# Binder substitutions against a No apical meristem-associated protein

The target is the No apical meristem-associated C-terminal domain-containing protein from Digitaria exilis, possibly just one domain of it.

Target sequence: MPKDGDKTGMPKERPIGAKEAKKQRSGKCKARDDDASLNEDLKNYIALQATTKQRHEEYLKTKKRISSDKVEAARLGRETALVKAYQKLISMDTKEMTEEMRAEHAIGLKIIRGKLDDNTN

Starting minibinder sequence: SPSLYSELRSILIVIIIIILIDAALSRAEAKKAAKKPLSDLEELEEEEELEEEIEWAEEIAEEVLQ

Computed backbone of the complex, before any changes:
Amino acid sequence: MPKDGDKTGMPKERPIGAKEAKKQRSGKCKARDDDASLNEDLKNYIALQATTKQRHEEYLKTKKRISSDKVEAARLGRETALVKAYQKLISMDTKEMTEEMRAEHAIGLKIIRGKLDDNTN
Amino acid sequence: SPSLYSELRSILIVIIIIILIDAALSRAEAKKAAKKPLSDLEELEEEEELEEEIEWAEEIAEEVLQ
């Protein structure tokens, strides 16, 4: 039954005043006040990190939305180019073409018409 | 006639570019349908790559169709 536990007195606290007394007056603030302030600062730091992460996530979502809008605008540009190419093909005078040119012209028309049908149907 | 041949070639080049754009869009659709979950950063990077590929192709098509 070591009720005296005995741990009681062992370590001397370099008691000493000299350094502690004088330093006590100069830096003797209770560590509890410093610990409470440090704990509050740590909480504020953690909250700032969470806010910073949330702002970063919002930034990424905004950039992703802008990029998606640009892809959709590019899809509309593809539609414009398709219609322009079709209009130019049907307006060309095939009488002035060689046999090879007419074959290529017919292939181009077939491709464009297929894509136009896919887009509208 | 040389002018007509040049115009036909330009139109055929635009058609090829449109085929390439459609292939890129099809690949992007397949990735989206196959699955998730990519992080938001990974999704942004994939979307930016698609955007760059299509914008480059459209710039060429516009230059050719002038």

Every structure and effect on binding described here is a computed prediction, not a measurement.

## Glu43Asp

Q: True or false: Glu43Asp would cost the binder some of its predicted binding.

A: False; binding is predicted to be retained. Glu43, on the binder's second helix, rests against the target's Lys64 and forms a salt bridge with it. The shorter aspartate gives up the packing but keeps the charge pair. The starting sequence remains the working design.

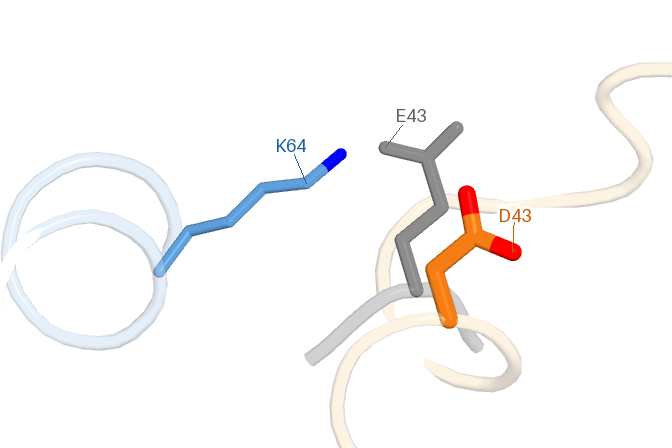
Glu43Asp beside the target's Lys64, with the old side chain gray, the new one orange and target residues blue. Throughout, dashed lines are the polar contacts of just the one model drawn; the text follows the consensus of the predictions, so the two can differ.

## Leu8Lys

Q: Gain, loss or no change from Leu8Lys?

A: A large predicted loss. Leu8, on the binder's first helix, nestles among the target's Met92, Met101 and His105. With lysine there, no reliable bound arrangement emerges, so there are no new contacts to examine. Placing a charge in this largely nonpolar patch is a plausible cause. The candidate is dropped.

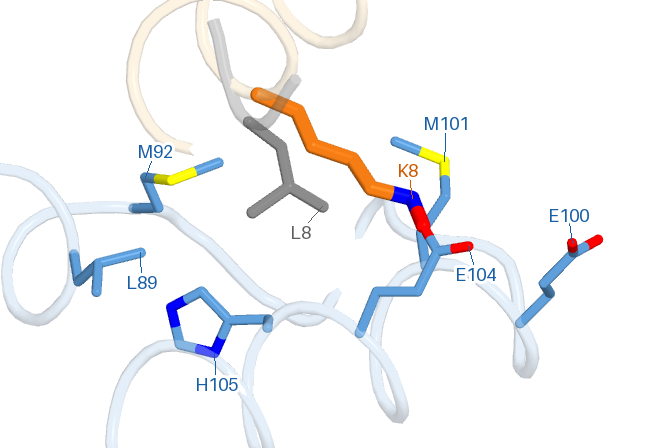
Leu8Lys with the target's Leu89, Met92, Glu100, Met101, Glu104 and His105.

## Glu47Asp + Glu58Arg

Q: Does Glu47Asp + Glu58Arg give the target a stronger partner than the working design?

A: No, an equivalent one by prediction. Both positions are on the binder's second helix. Glu47 lies against the target's Ser67 and Ser68 and hydrogen-bonds to Ser68, whereas aspartate only grazes Lys64, Ser67 and Val71. Glu58 touches the target's Ala74 and Gly77 and hydrogen-bonds to the Arg78 backbone; arginine keeps only Gly77. Neither hydrogen bond seems essential, and neither substitution is kept.

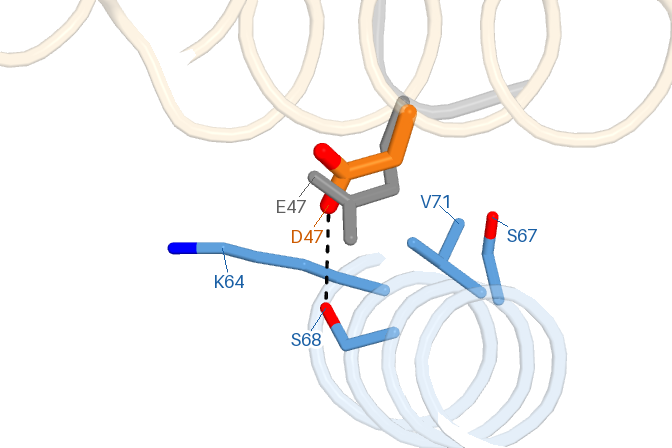
Glu47Asp with the target's Lys64, Ser67, Ser68 and Val71.

## Glu58Lys

Q: If the working design acquires Glu58Lys, which way does predicted binding move?

A: Probably nowhere. Lysine gives up the glutamate's backbone hydrogen bond and just brushes the target's Ala74. Reversing the charge makes little difference, which suggests that the glutamate contributes little here. The working design is unchanged.

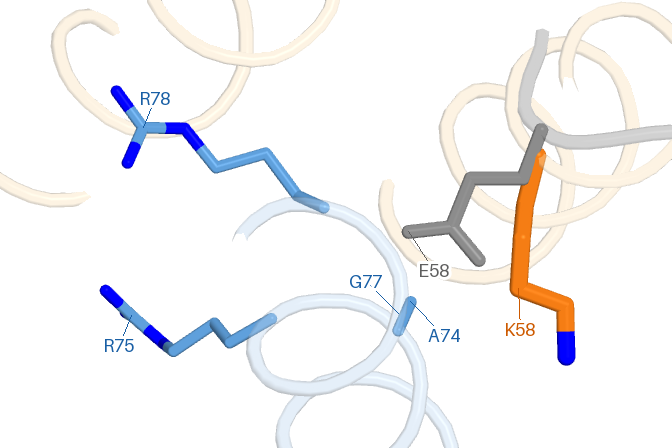
Glu58Lys with the target's Ala74, Arg75, Gly77 and Arg78.

## Leu12Met

Q: What does Leu12Met do to predicted affinity for the target?

A: It leaves it about the same. Leu12, on the binder's first helix, leans on the target's Glu104, while methionine meets Gly108, one helical turn along. This looks like an even trade between nonpolar side chains of similar size. Leucine stays.

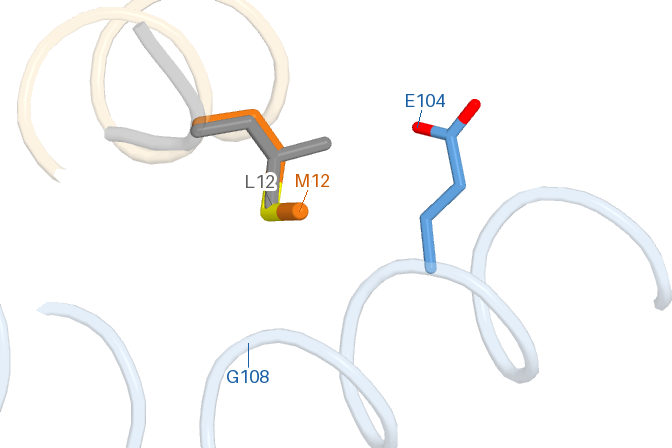
Leu12Met with the target's Glu104 and Gly108.

## Glu47Asp

Q: Does Glu47Asp alone strengthen the binder's hold on the target?

A: No, predicted binding stays roughly where it is. The shorter side chain again loses its hold on the target's Ser67 and Ser68 and only skims Lys64, Ser67 and Val71. Tested alone, it supports the view that the Ser68 hydrogen bond is dispensable. Glutamate stays.

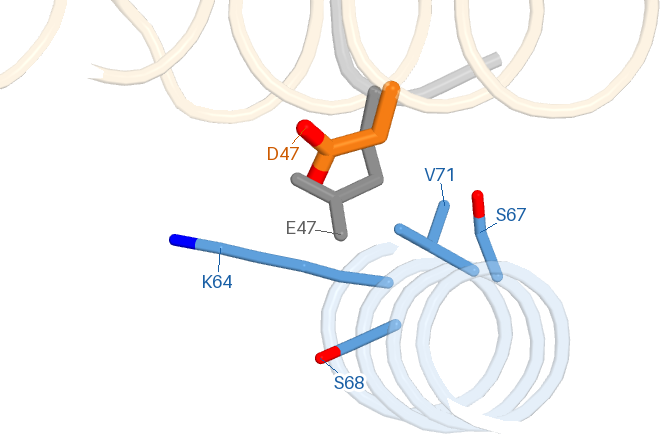
Glu47Asp with the target's Lys64, Ser67, Ser68 and Val71.

## Glu58Leu

Q: True or false: Glu58Leu would cost the binder some of its predicted binding.

A: False; it is predicted to gain binding. Leucine cannot make the glutamate's hydrogen bond, but it sits against the target's Ala74, Gly77 and Arg78. Alanine and glycine leave a shallow, nonpolar surface on a helix, which probably suits a compact hydrophobic side chain better than any of the charged ones tried. The gain comes even though the binder's Glu51 loses its hydrogen bond to the target's Ser67, and its Leu65 leaves the target's Ala81. This candidate becomes the working design.

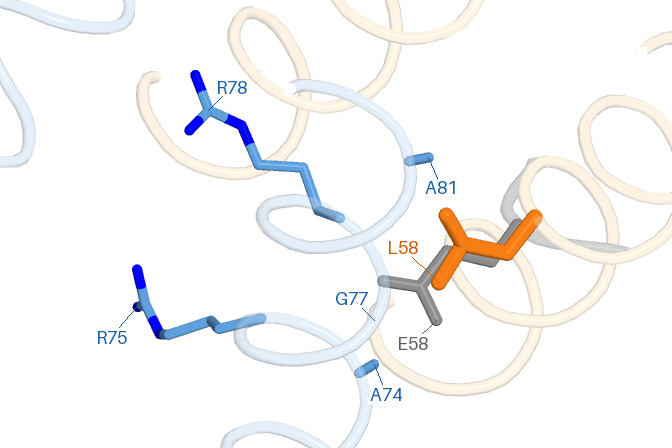
Glu58Leu with the target's Ala74, Arg75, Gly77, Arg78 and Ala81.

## Ile18Val + Ile54Phe

Q: Gain, loss or no change from Ile18Val + Ile54Phe?

A: A predicted loss. Ile18, on the binder's first helix, fits among the target's Arg78, Ala81, Leu82 and Lys115, and the smaller valine no longer reaches Ala81. On the binder's second helix, Ile54 touches the target's Ala74, and phenylalanine adds Val71. Some contacts form elsewhere, but the salt bridge from the binder's Asp40 to the target's Lys64 breaks. Underfilling at 18 or excess bulk at 54 could be responsible. Neither substitution is kept.

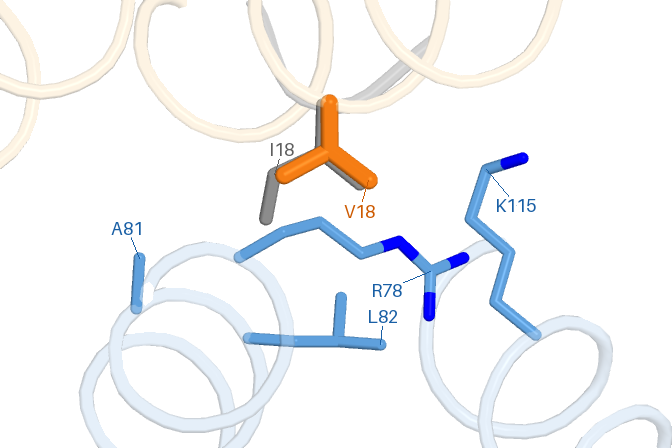
Ile18Val with the target's Arg78, Ala81, Leu82 and Lys115.

## Ile18Glu

Q: Does Ile18Glu give the target a stronger partner than the working design?

A: No, a much weaker one by prediction. Glutamate forms a salt bridge with the target's Arg78 and still touches Leu82, but loses Ala81 and Lys115. The binder's Leu58 also slips off the target's Gly77. Despite its basic neighbors, this site appears to need nonpolar filling more than a charge partner. Isoleucine stays.

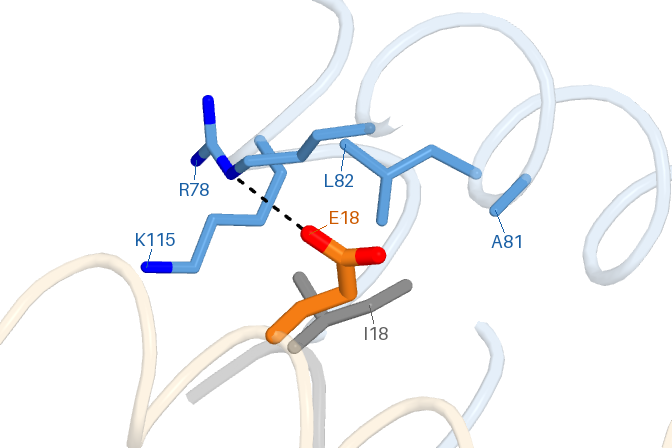
Ile18Glu with the target's Arg78, Ala81, Leu82 and Lys115.

## Glu43Ala + Glu51Trp

Q: If the working design acquires Glu43Ala + Glu51Trp, which way does predicted binding move?

A: Most likely it stays flat. Alanine gives up the salt bridge to the target's Lys64 and finds no lasting partner. At position 51, on the binder's second helix, glutamate lies along the target's Lys70, while tryptophan covers Val71 and Ala74 instead. The new nonpolar contact may offset the lost polar ones, or neither may matter much. The pair is not kept.

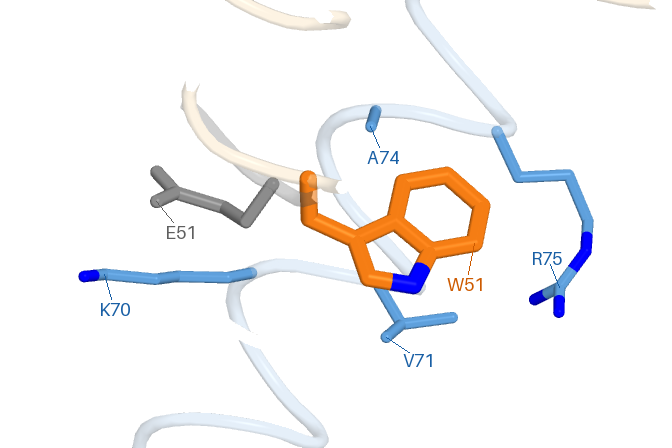
Glu51Trp with the target's Lys70, Val71, Ala74 and Arg75.

## Leu8Gln

Q: What does Leu8Gln do to predicted affinity for the target?

A: It leaves it essentially unchanged. Glutamine loses the leucine's contacts with the target's Met92 and His105, but stays against Met101, hydrogen-bonds to its backbone and reaches Glu104. The position therefore accepts a neutral polar group, suggesting that lysine's trouble comes from its charge or shape rather than polarity alone. Leucine stays.

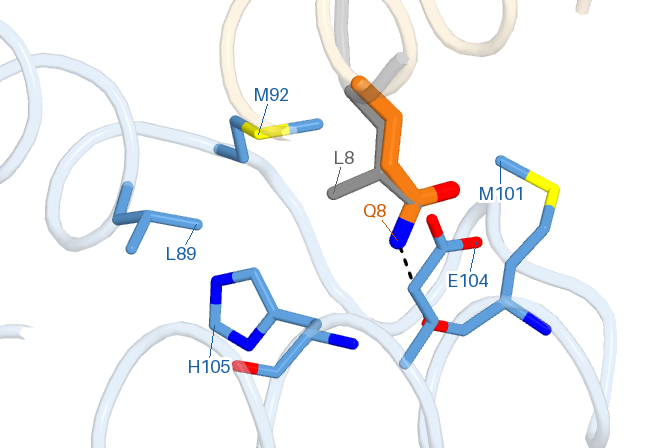
Leu8Gln with the target's Leu89, Met92, Met101, Glu104 and His105.

## Glu51Asp

Q: Does Glu51Asp strengthen the binder's hold on the target?

A: No, predicted binding gets weaker. Aspartate keeps the contact with the target's Lys70 and adds a hydrogen bond to Ser67, so the local contacts do not explain the loss. Farther along the helix, the binder's Asp40 and Leu44 both let go of the target's Lys64. Aspartate favors helices less than glutamate or tryptophan does, which may play a part. The candidate is dropped.

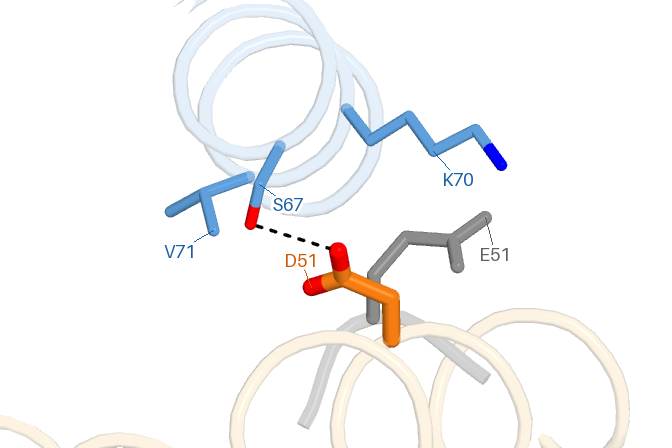
Glu51Asp with the target's Ser67, Lys70 and Val71.

## Ile54Leu + Leu58Trp

Q: True or false: Ile54Leu + Leu58Trp would cost the binder some of its predicted binding.

A: True; binding is predicted to fall. Leucine at 54 keeps the target's Ala74 and adds Val71. Tryptophan at 58 keeps Gly77 and reaches Ala81, but leaves Ala74 and Arg78. Two salt bridges also disappear, from the binder's Glu29 and Asp40 to the target's Arg75 and Lys64 respectively. The large ring may fit the shallow surface poorly, though the paired change prevents blaming it alone. Neither substitution is kept.

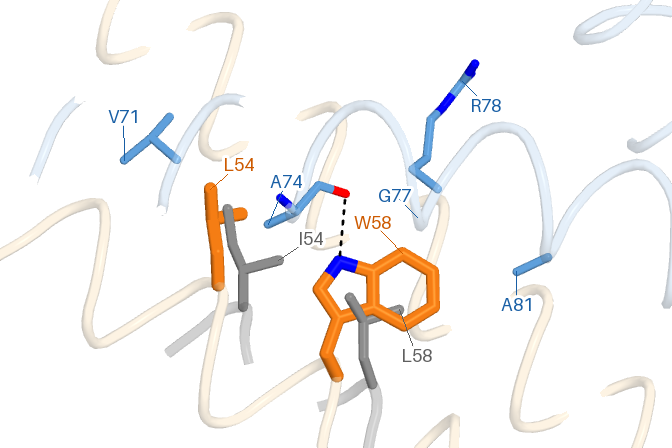
Ile54Leu + Leu58Trp with the target's Val71, Ala74, Gly77, Arg78 and Ala81.

## Ile11Leu + Lys32Arg

Q: Gain, loss or no change from Ile11Leu + Lys32Arg?

A: A predicted gain. Both positions are on the binder's first helix. Ile11 touches the target's Lys88 and Leu89, and leucine adds Ala85. Lys32 has no persistent partner, while arginine lies near the target's Arg75, an unpromising meeting of positive charges. Elsewhere, the binder's Glu47 and Glu51 gain hydrogen bonds to the target's Ser67, and its Leu65 returns to the target's Ala81.

A better fit at 11 is plausible, but isoleucine also reaches Ala85 in several other designs, and neither substitution is tested alone. Both enter the working design.

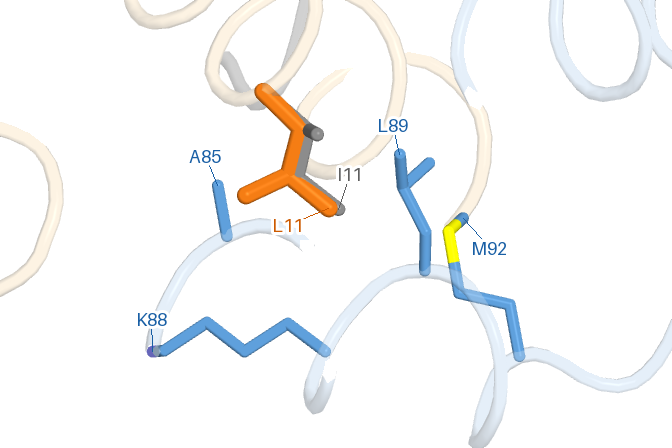
Ile11Leu with the target's Ala85, Lys88, Leu89 and Met92.

## Leu12Ile + Pro37Tyr

Q: Does Leu12Ile + Pro37Tyr give the target a stronger partner than the working design?

A: No, a far weaker one by prediction. Isoleucine touches the target's Glu104 just as leucine does, and position 37, in the loop between the binder's helices, stays clear of the target with either residue. Yet the binder settles differently: its Asp40 and Glu43 lose their salt bridges to the target's Lys64, and its Leu44 leaves the target's Lys63. These losses lie just beyond the loop, hinting that the rigid proline helps position the second helix, although an effect of isoleucine cannot be excluded. The pair is dropped.

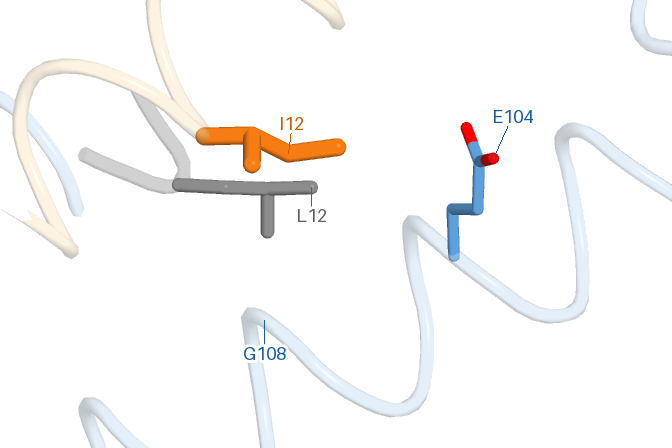
Leu12Ile with the target's Glu104 and Gly108.

## Leu58Phe

Q: If the working design acquires Leu58Phe, which way does predicted binding move?

A: Downward, most likely. Phenylalanine touches the same target residues as leucine: Ala74, Gly77 and Arg78. However, the binder's Ile18 loses the target's Arg78, and its Glu43 and Leu44 lose the target's Lys64, despite new polar contacts elsewhere. As with tryptophan, an aromatic ring may be too bulky to let the neighboring residues settle. Leucine stays.

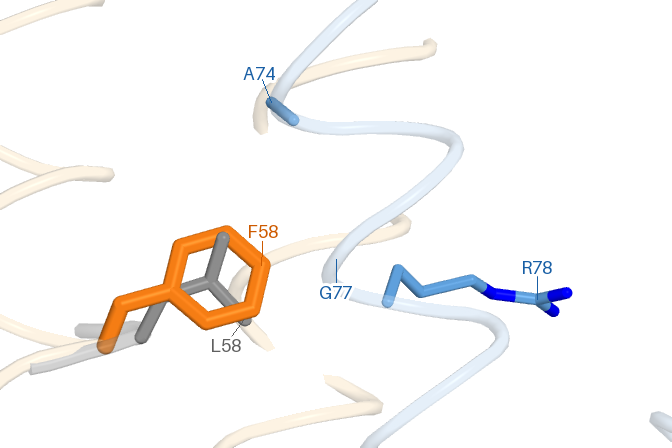
Leu58Phe with the target's Ala74, Gly77 and Arg78.

## What this target wants from a binder

The best design carries Ile11Leu + Lys32Arg + Glu58Leu and is predicted to bind better than the starting one, with a confidently modelled interface.

Final sequence: SPSLYSELRSLLIVIIIIILIDAALSRAEAKRAAKKPLSDLEELEEEEELEEEIEWALEIAEEVLQ

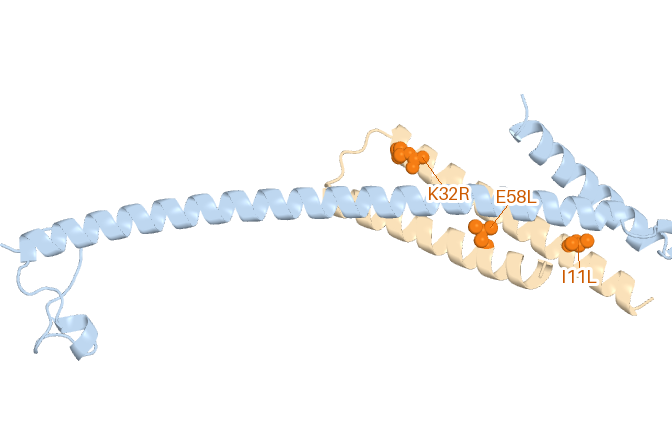
The whole final complex, with the target pale blue, the binder pale orange and the side chains that differ from the start as orange spheres.

On the binder's first helix, the predictions favor a mostly nonpolar face. Leu4, Tyr5 and Leu8 cover the target's methionine-rich patch, Leu11 meets the target's Ala85, Lys88 and Leu89, and Ile15 meets the target's Gly108, Ile111 and Ile112. Binder position 18 does best with isoleucine, while neighboring Asp22 supplies the charge that pairs with the target's Arg78 and Lys115. Binder position 8 tolerates glutamine, and 12 tolerates methionine.

On the binder's second helix, they favor medium-sized aliphatic side chains against the target's small residues: Ile54 at Ala74, Leu65 near Ala81 and, most clearly, Leu58 over Ala74 and Gly77. The binder's Asp40, Glu43 and Glu51 complement the target's Lys64 and Lys70, though the polar contacts seem more negotiable, and positions 43 and 47 both accept aspartate.

The predictions argue against lysine at binder position 8, glutamate at 18, aspartate at 51 and aromatic rings at 58. Valine at 18, replacements for Ile54, isoleucine at 12 and the loss of Pro37 also call for caution, although each is seen only alongside another substitution.